Biochemist: The target is a rhamnogalacturonan lyase domain-containing protein from Bacteroidota, possibly just one domain of it: MKKIIFLAFAAFIINGFISRDNYKSGIFGSIEPADGAKKVWALSGNDSFSAVPVMGKFSIETKPGTWRISVEAVEPGKNVTVDNILVQENQFTDAGVIKLPQSR

The starting binder is a nanobody: QVQLVESGGGLVQAGGSLRLSCAASGFIFSTSWMRWYRQAPGKEREWVAAIRLSDGSTYYADSVKGRFTISRDNAKNTVYLQMNSLKPEDTAVYYCNVIQRGIGGGLDEYWGQGTQVTVSA

Here is the predicted structure of the unmutated complex.
């Protein structure tokens, strides 16, 4: 008598396709000058996430929604914010180049 | 894969103009930011300009504001740098650059091979 393994294959394949999405949302970008920031924050309501930039580049995993980026500058530099960064499900938004004001 | 090819460099007298091009392929052009950098002999590479390709918004380093213009042609997957009122201190190799987020979640930074700009006094 043949066993019904057929449903196990179908379920596995369907689950594999459903979980194929890569999955995360967030924000990435670059800081100029590259060594000017000690930390980058993504802020939305009560939610906050952060990353330390590496060679001026940062990537922060967030939830979907509208976020503010807050850059903590290395002293004596001034902090910078970038508002209204829209993050969609399963996508990373490129925030581009965040220029920190130089002294002067 | 991602390719960036600069062209349009050359020798020009001070006060002159040049137009650089960066032809791009291997990524979704219209949702990216593209950047120009330059590196003079014995100096660190410095950022010059950036453009958000989705809407054409432009950004400049203070040293080039009012003299340089970054622009795009989305149909040709090409970014330009119009350089006017050139000074000897603009002499450098000019690079275009894009940052992409890779499948593994890290950031990949891509550079062209550069184009030399020489401004004689």
């Amino acid at each position: 008598m043949k066993k019904i393994i057929f449903l196990a294959f179908a379920a596995f394949i369907i689950n594999g396709f459903i979980s194929r999405d890569n999955y995360k949302s967030g924000i990435f970008g670059s800081i100029e000058p590259a060594d000017g920031a000690k930390k980058v924050w993504a802020l939305s309501g009560n939610d906050s996430f952060s990353a330390v930039p590496v060679m001026g580049k940062f990537s922060i995993e967030t939830k979907p929604g509208t976020w503010r980026i807050s850059v903590e500058a290395v002293e004596p530099g001034k902090n910078v914010t970038v508002d209204n960064i829209l993050v969609q499900e399963n996508q990373f938004t490129d925030a581009g180049v965040i220029k920190l004001p130089q002294s002067r | 894969q991602v390719q960036l090819v600069e062209s349009g460099g050359g020798l020009v007298q001070a006060g002159g103009s040049l137009r650089l091009s960066c032809a791009a392929s291997g990524f979704i052009f219209s949702t990216s930011w593209m950047r120009w950098y330059r590196q003079a002999p014995g100096k660190e590479r410095e950022w010059v300009a950036a453009i958000r390709l989705s809407d054409g918004s432009t950004y400049y380093a203070d040293s080039v504001k009012g003299r340089f213009t970054i622009s795009r042609d989305n149909a040709k997957n090409t970014v330009y740098l119009q350089m006017n009122s050139l000074k000897p201190e603009d002499t450098a190799v000019y690079y275009c650059n894009v940052i992409q987020r890779g499948i593994g979640g890290g950031l990949d930074e891509y550079w062209g091979q550069g184009t030399q700009v020489t401004v004689s006094a």

Where do they meet?

Structural biologist: Mostly on target strands, around Phe28 to Glu32, Lys57 to Ser59 and Phe92 to Lys99, with Ala95 and Gly96 in a loop. Numbering is sequential along each chain, without an antibody scheme. All the structures and outcomes here are computed, not measured.

Biochemist: The first round is Ala50Phe. The binder's Ala50, in CDR2, rests against target Val97. Does the swap improve recognition?

Structural biologist: No, predicted recognition is far worse, and no reliable pose emerges. A phenyl ring probably cannot fit where a methyl group sat.

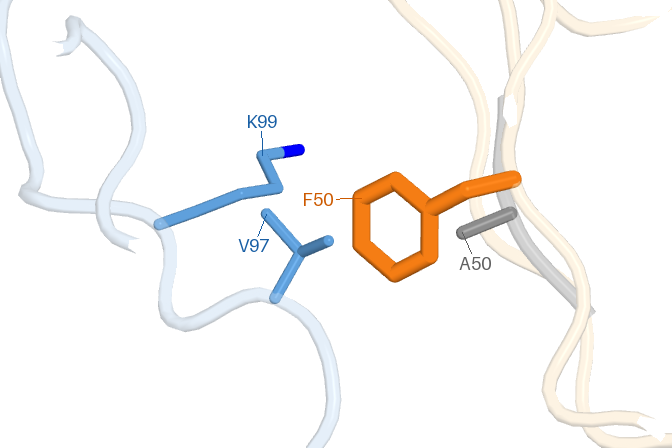
Ala50Phe near target Val97 and Lys99, with the old side chain gray, the new one orange and target residues blue. These views use one predicted model apiece and draw its polar contacts as dashes; the discussion ignores those that don't recur across predictions.

Biochemist: The binder's Trp33, in CDR1, lies along target Asp94, Ala95 and Gly96 and hydrogen-bonds to the Asp94 backbone. True or false: Trp33Tyr would outperform the starting design.

Structural biologist: False, it is predicted to underperform badly, with no convincing complex. Tyrosine is still aromatic, but its different shape and donor position may not suit this stretch of backbone.

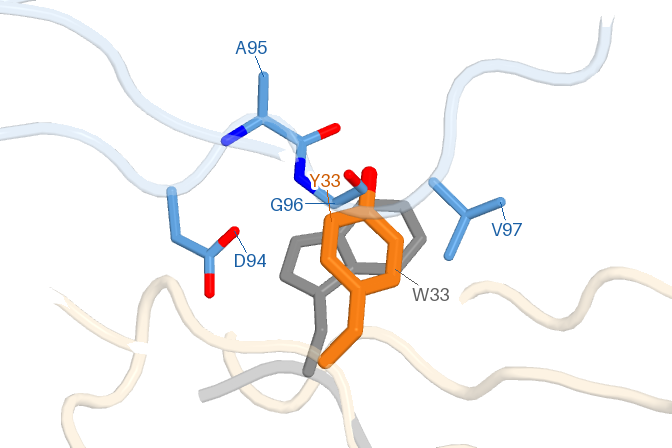
Trp33Tyr beside target Asp94 to Val97.

Biochemist: Predict the effect of Trp33Gln, replacing that same ring on the target's loop.

Structural biologist: Complex formation is predicted to be strongly disfavoured, and the binder's placement is uncertain. Glutamine can donate a hydrogen bond, but that alone seems insufficient.

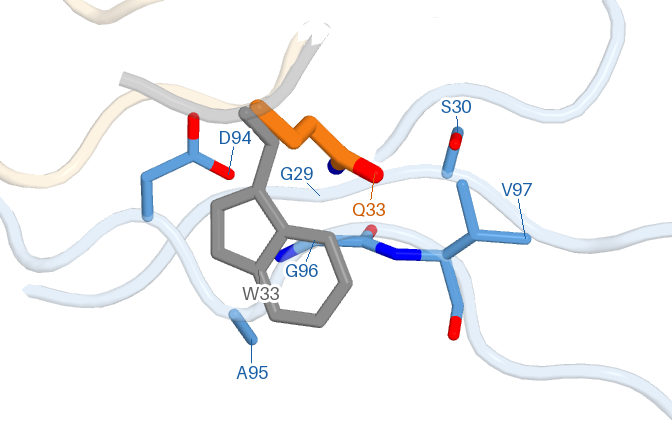
Trp33Gln with target Ser30 and Asp94 to Val97.

Biochemist: In CDR3, the binder's Arg101 leans on target Phe28 and Phe92. True or false: Arg101Tyr changes binding very little.

Structural biologist: False; predicted binding improves, and this becomes the current lead. Tyr101 keeps both phenylalanines and also reaches target Ser59. The arginine had no salt bridge, and a ring plausibly suits this aromatic patch better.

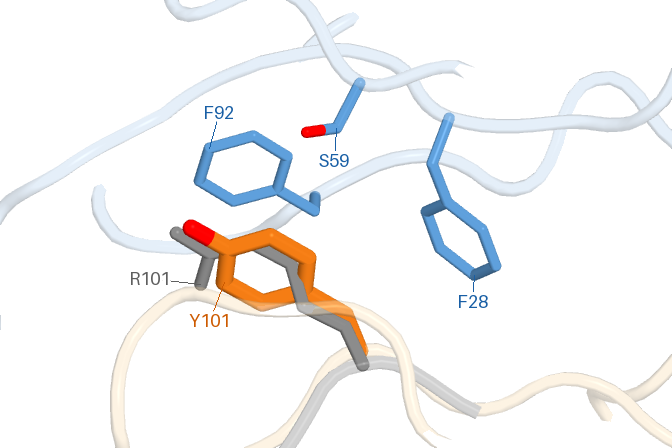
Arg101Tyr with target Phe28, Ser59 and Phe92.

Biochemist: The binder's Arg35, in CDR1, hydrogen-bonds to target Ser30 and the Gly96 backbone, and touches Val97. Does Arg35Asp improve recognition?

Structural biologist: No, predicted recognition falls sharply, leaving no dependable pose. Aspartate lacks arginine's reach and donor groups, and its negative charge may be repelled by target Asp94.

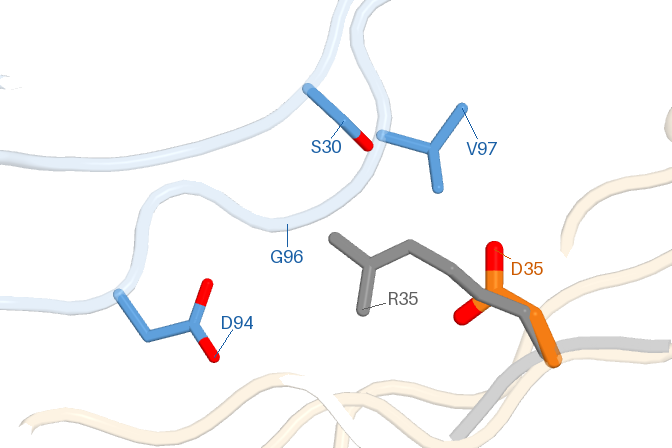
Arg35Asp with target Ser30, Asp94, Gly96 and Val97.

Biochemist: Back to the binder's alanine against target Val97. True or false: Ala50Tyr would outperform the current lead.

Structural biologist: False, it is expected to do much worse, and the model cannot settle on a complex. Two aromatic residues have now fared alike here, suggesting too little room.

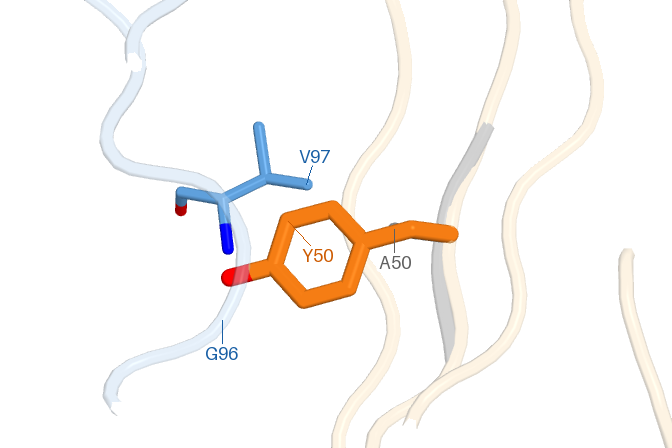
Ala50Tyr beside target Gly96 and Val97.

Biochemist: Predict the outcome of Arg35Tyr + Leu107Ile. The binder's Arg35 contacts target Ser30, Gly96 and Val97, while its Leu107, in CDR3, covers Phe28, Lys57, Phe58 and Ser59.

Structural biologist: Complex formation is predicted to be heavily disfavoured, without a credible pose. Losing arginine's hydrogen bonds would fit the previous Arg35 result, but isoleucine branches closer to the backbone and could also disturb packing. The two effects cannot be separated.

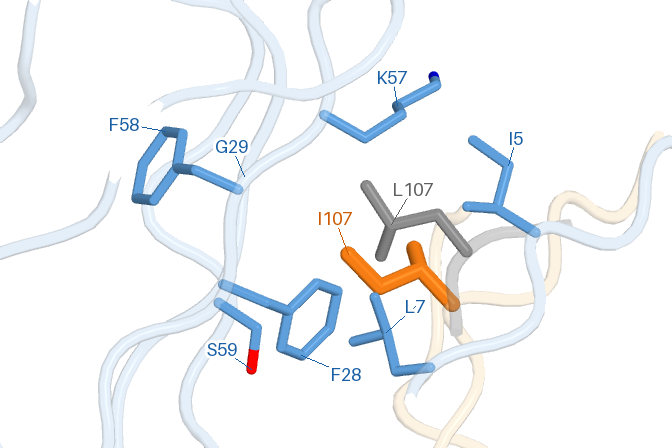
The Leu107Ile swap with target Phe28 and Lys57 to Ser59.

Biochemist: The binder's Tyr101 touches target Phe28, Ser59 and Phe92. True or false: Tyr101Phe changes binding very little.

Structural biologist: False; predicted binding deteriorates greatly. The ring still meets both phenylalanines but loses Ser59. Elsewhere, binder Leu107 leaves target Phe58, while binder Arg35 gains a salt bridge to Asp94. The hydroxyl seems to matter, perhaps by extending the ring's reach, though the contacts hardly explain so large a drop.

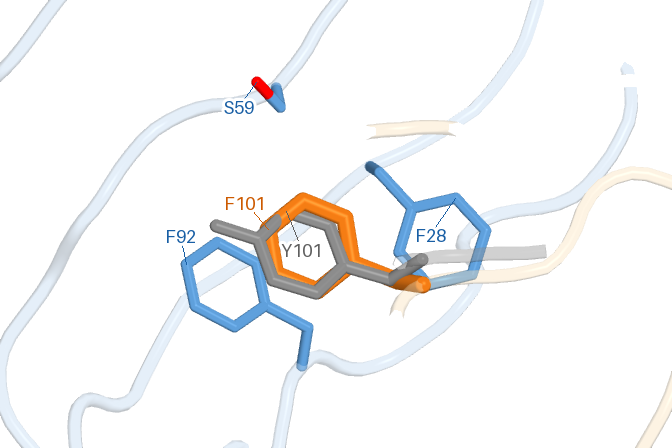
Tyr101Phe with target Phe28, Ser59 and Phe92.

Biochemist: Does Leu107Met improve recognition? That binder leucine sits on target Phe28 and Lys57 to Ser59.

Structural biologist: No, predicted recognition is much poorer. Methionine touches the same residues, so the contacts don't explain it. Its greater flexibility might carry a cost.

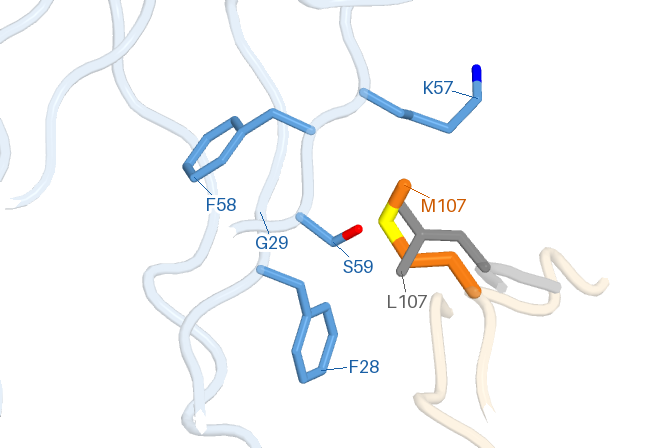
Leu107Met with target Phe28 and Lys57 to Ser59.

Biochemist: The binder's Ile99, in CDR3, nestles against target Phe28 and Lys57. True or false: Ile99Leu would outperform the current lead.

Structural biologist: True, it is predicted to outperform it, so the lead now carries Ile99Leu + Arg101Tyr. Leucine retains both contacts and adds target Gly29. Moving the branch outward probably fits the same hydrophobic bulk more closely to the strand.

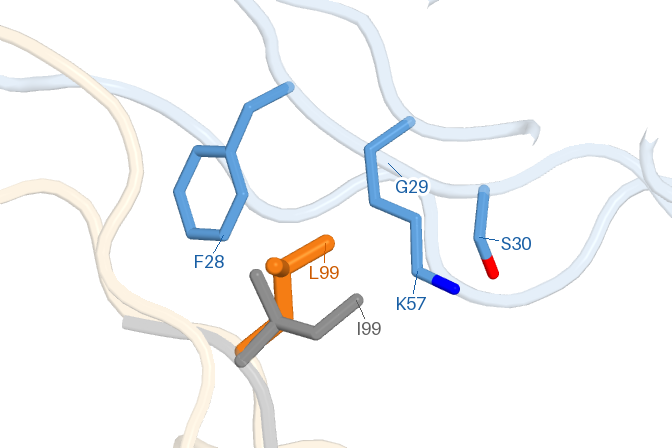
Ile99Leu with target Phe28, Gly29, Ser30 and Lys57.

Biochemist: In this lead, binder Leu107 touches target Phe28, Lys57 and Phe58. Predict the outcome of Leu107Phe.

Structural biologist: Complex formation is predicted to be disfavoured, though less severely than in the earlier losses. Phe107 keeps those contacts and adds target Ser59. Binder Arg35 gains a salt bridge to Asp94, and binder Tyr37 a hydrogen bond to Lys57. However, binder Tyr101 loses Phe28 and Ser59, and binder Glu109 stops packing against Lys57. The larger ring seems to displace its neighbours.

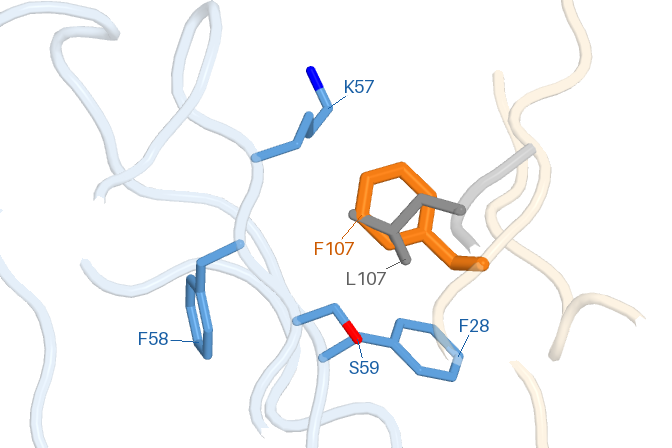
Leu107Phe with target Phe28 and Lys57 to Ser59.

Biochemist: The lead's Trp33 lies along target Asp94 to Val97, and its Leu107 on Phe28, Lys57 and Phe58. True or false: Trp33Leu + Leu107Glu changes binding very little.

Structural biologist: False; predicted binding deteriorates steeply, and no pose is trustworthy. Glutamate beside the target's phenylalanines could be costly even with Lys57 nearby, but either swap might be responsible.

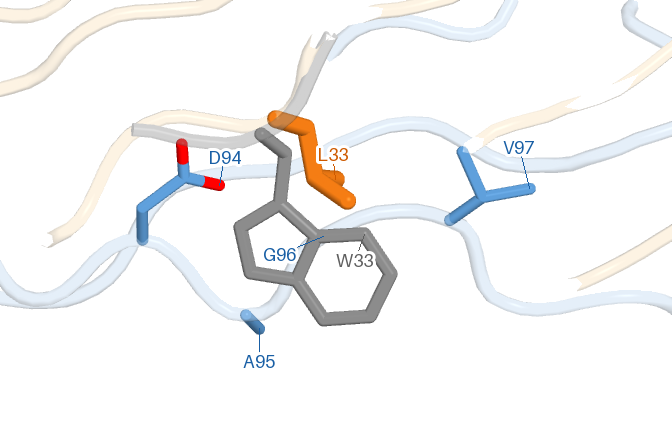
The Trp33Leu swap beside target Asp94 to Val97.

Biochemist: The binder's Leu99 contacts target Phe28, Gly29 and Lys57. Does Leu99Glu improve recognition?

Structural biologist: No, predicted recognition is far weaker, with no clear docking position. Burying a carboxylate against Phe28 probably costs more than pairing with Lys57 could repay.

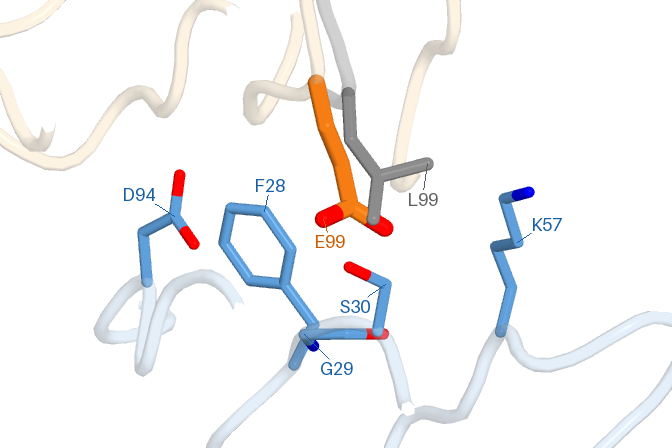
Leu99Glu with target Phe28, Gly29, Lys57 and Asp94.

Biochemist: The binder's Gln100, in CDR3, only grazes target Phe28. True or false: Gln100Asn would outperform the current lead.

Structural biologist: False, it is predicted to fall far behind and yields no reliable complex. So slight a contact doesn't explain that. Perhaps glutamine helps shape the loop carrying Leu99 and Tyr101.

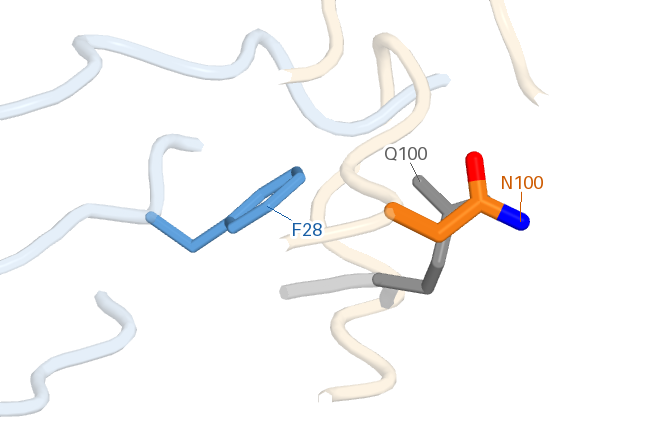
Gln100Asn near target Phe28.

Biochemist: Predict the outcome of Tyr101Asn, replacing the binder's ring against target Phe28, Ser59 and Phe92.

Structural biologist: Complex formation is predicted to be strongly disfavoured, with the pose unresolved. Asparagine is probably too short to span the patch. Polarity alone seems no substitute for tyrosine, just as a bare ring was not.

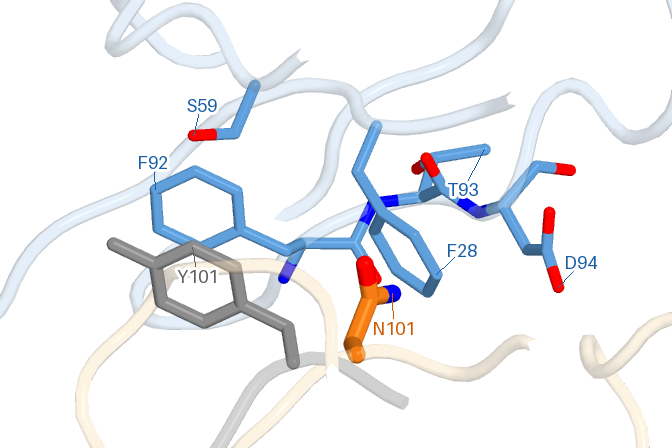
Tyr101Asn with target Phe28, Ser59 and Phe92 to Asp94.

Biochemist: The binder's Trp33 covers target Asp94 to Val97, and its Ala50 touches Val97. True or false: Trp33Ala + Ala50Ser changes binding very little.

Structural biologist: False; predicted binding improves, and both swaps join the lead. Ser50 stays against Val97. Ala33 touches only Asp94, but hydrogen-bonds to it through its own backbone. Binder Thr31 gains a backbone-to-backbone hydrogen bond with Asp94, and binder Arg35 forms a salt bridge to Asp94 and packs against Gly96. The binder gives up its Tyr37 hydrogen bond to Glu32, its Leu99 contact with Gly29 and its Leu107 contact with Phe58.

Removing the ring may let the CDR1 backbone approach the target, which tyrosine, glutamine and leucine might still be too large to allow. Neither swap appears alone, so neither can take the credit.

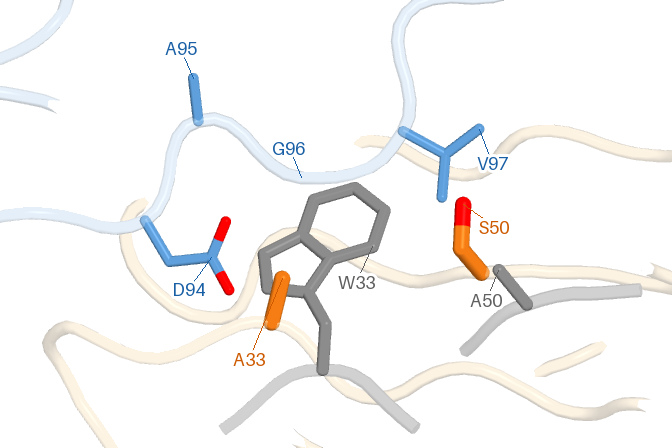
Trp33Ala + Ala50Ser with target Asp94 to Val97.

Biochemist: Which design is best overall?

Structural biologist: The one carrying Trp33Ala + Ala50Ser + Ile99Leu + Arg101Tyr. It has a confidently modelled interface and is predicted to bind far better than the start: QVQLVESGGGLVQAGGSLRLSCAASGFIFSTSAMRWYRQAPGKEREWVASIRLSDGSTYYADSVKGRFTISRDNAKNTVYLQMNSLKPEDTAVYYCNVLQYGIGGGLDEYWGQGTQVTVSA

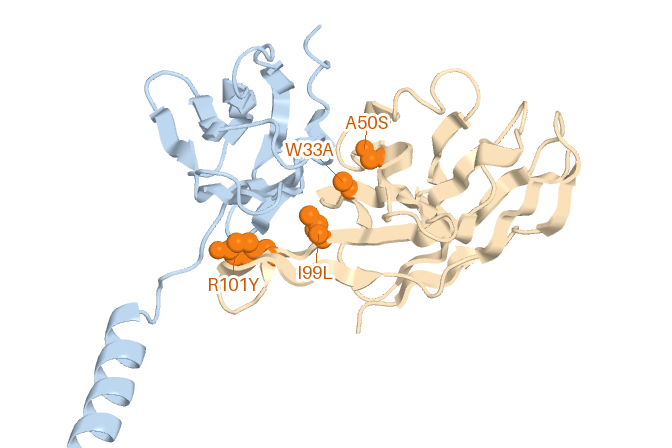
The whole final complex, with the target pale blue, the binder pale orange and side chains that differ from the start as orange spheres.

Biochemist: So what does this target want from a binder?

Structural biologist: Around target Phe28, the predictions favour closely fitted CDR3 side chains: leucine at binder positions 99 and 107, and tyrosine at 101 reaching Ser59 and Phe92. They also favour keeping binder Gln100, despite its minimal contact.

Along target Asp94 to Val97, they favour binder Arg35 as a long, positive hydrogen-bond donor, although its salt bridge also appears in poorer designs and is no guarantee. Ala33 and Ser50 are favoured as a small pair, with the CDR1 backbone bonding to Asp94.

Other binder residues complete the modelled interface, with their individual value untested. Arg52 meets target Ile85 and Ala95, Trp47 covers Glu32, Val97 and Lys99, and the Tyr60 backbone bonds to Lys99. Asp62 and Glu109 form salt bridges with target Lys99 and Lys57, respectively.

On the binder, the predictions argue against aromatic rings at 50, acids at 35 or 99, tyrosine or glutamine at 33, methionine or phenylalanine at 107, and removing either the hydroxyl or the ring of Tyr101.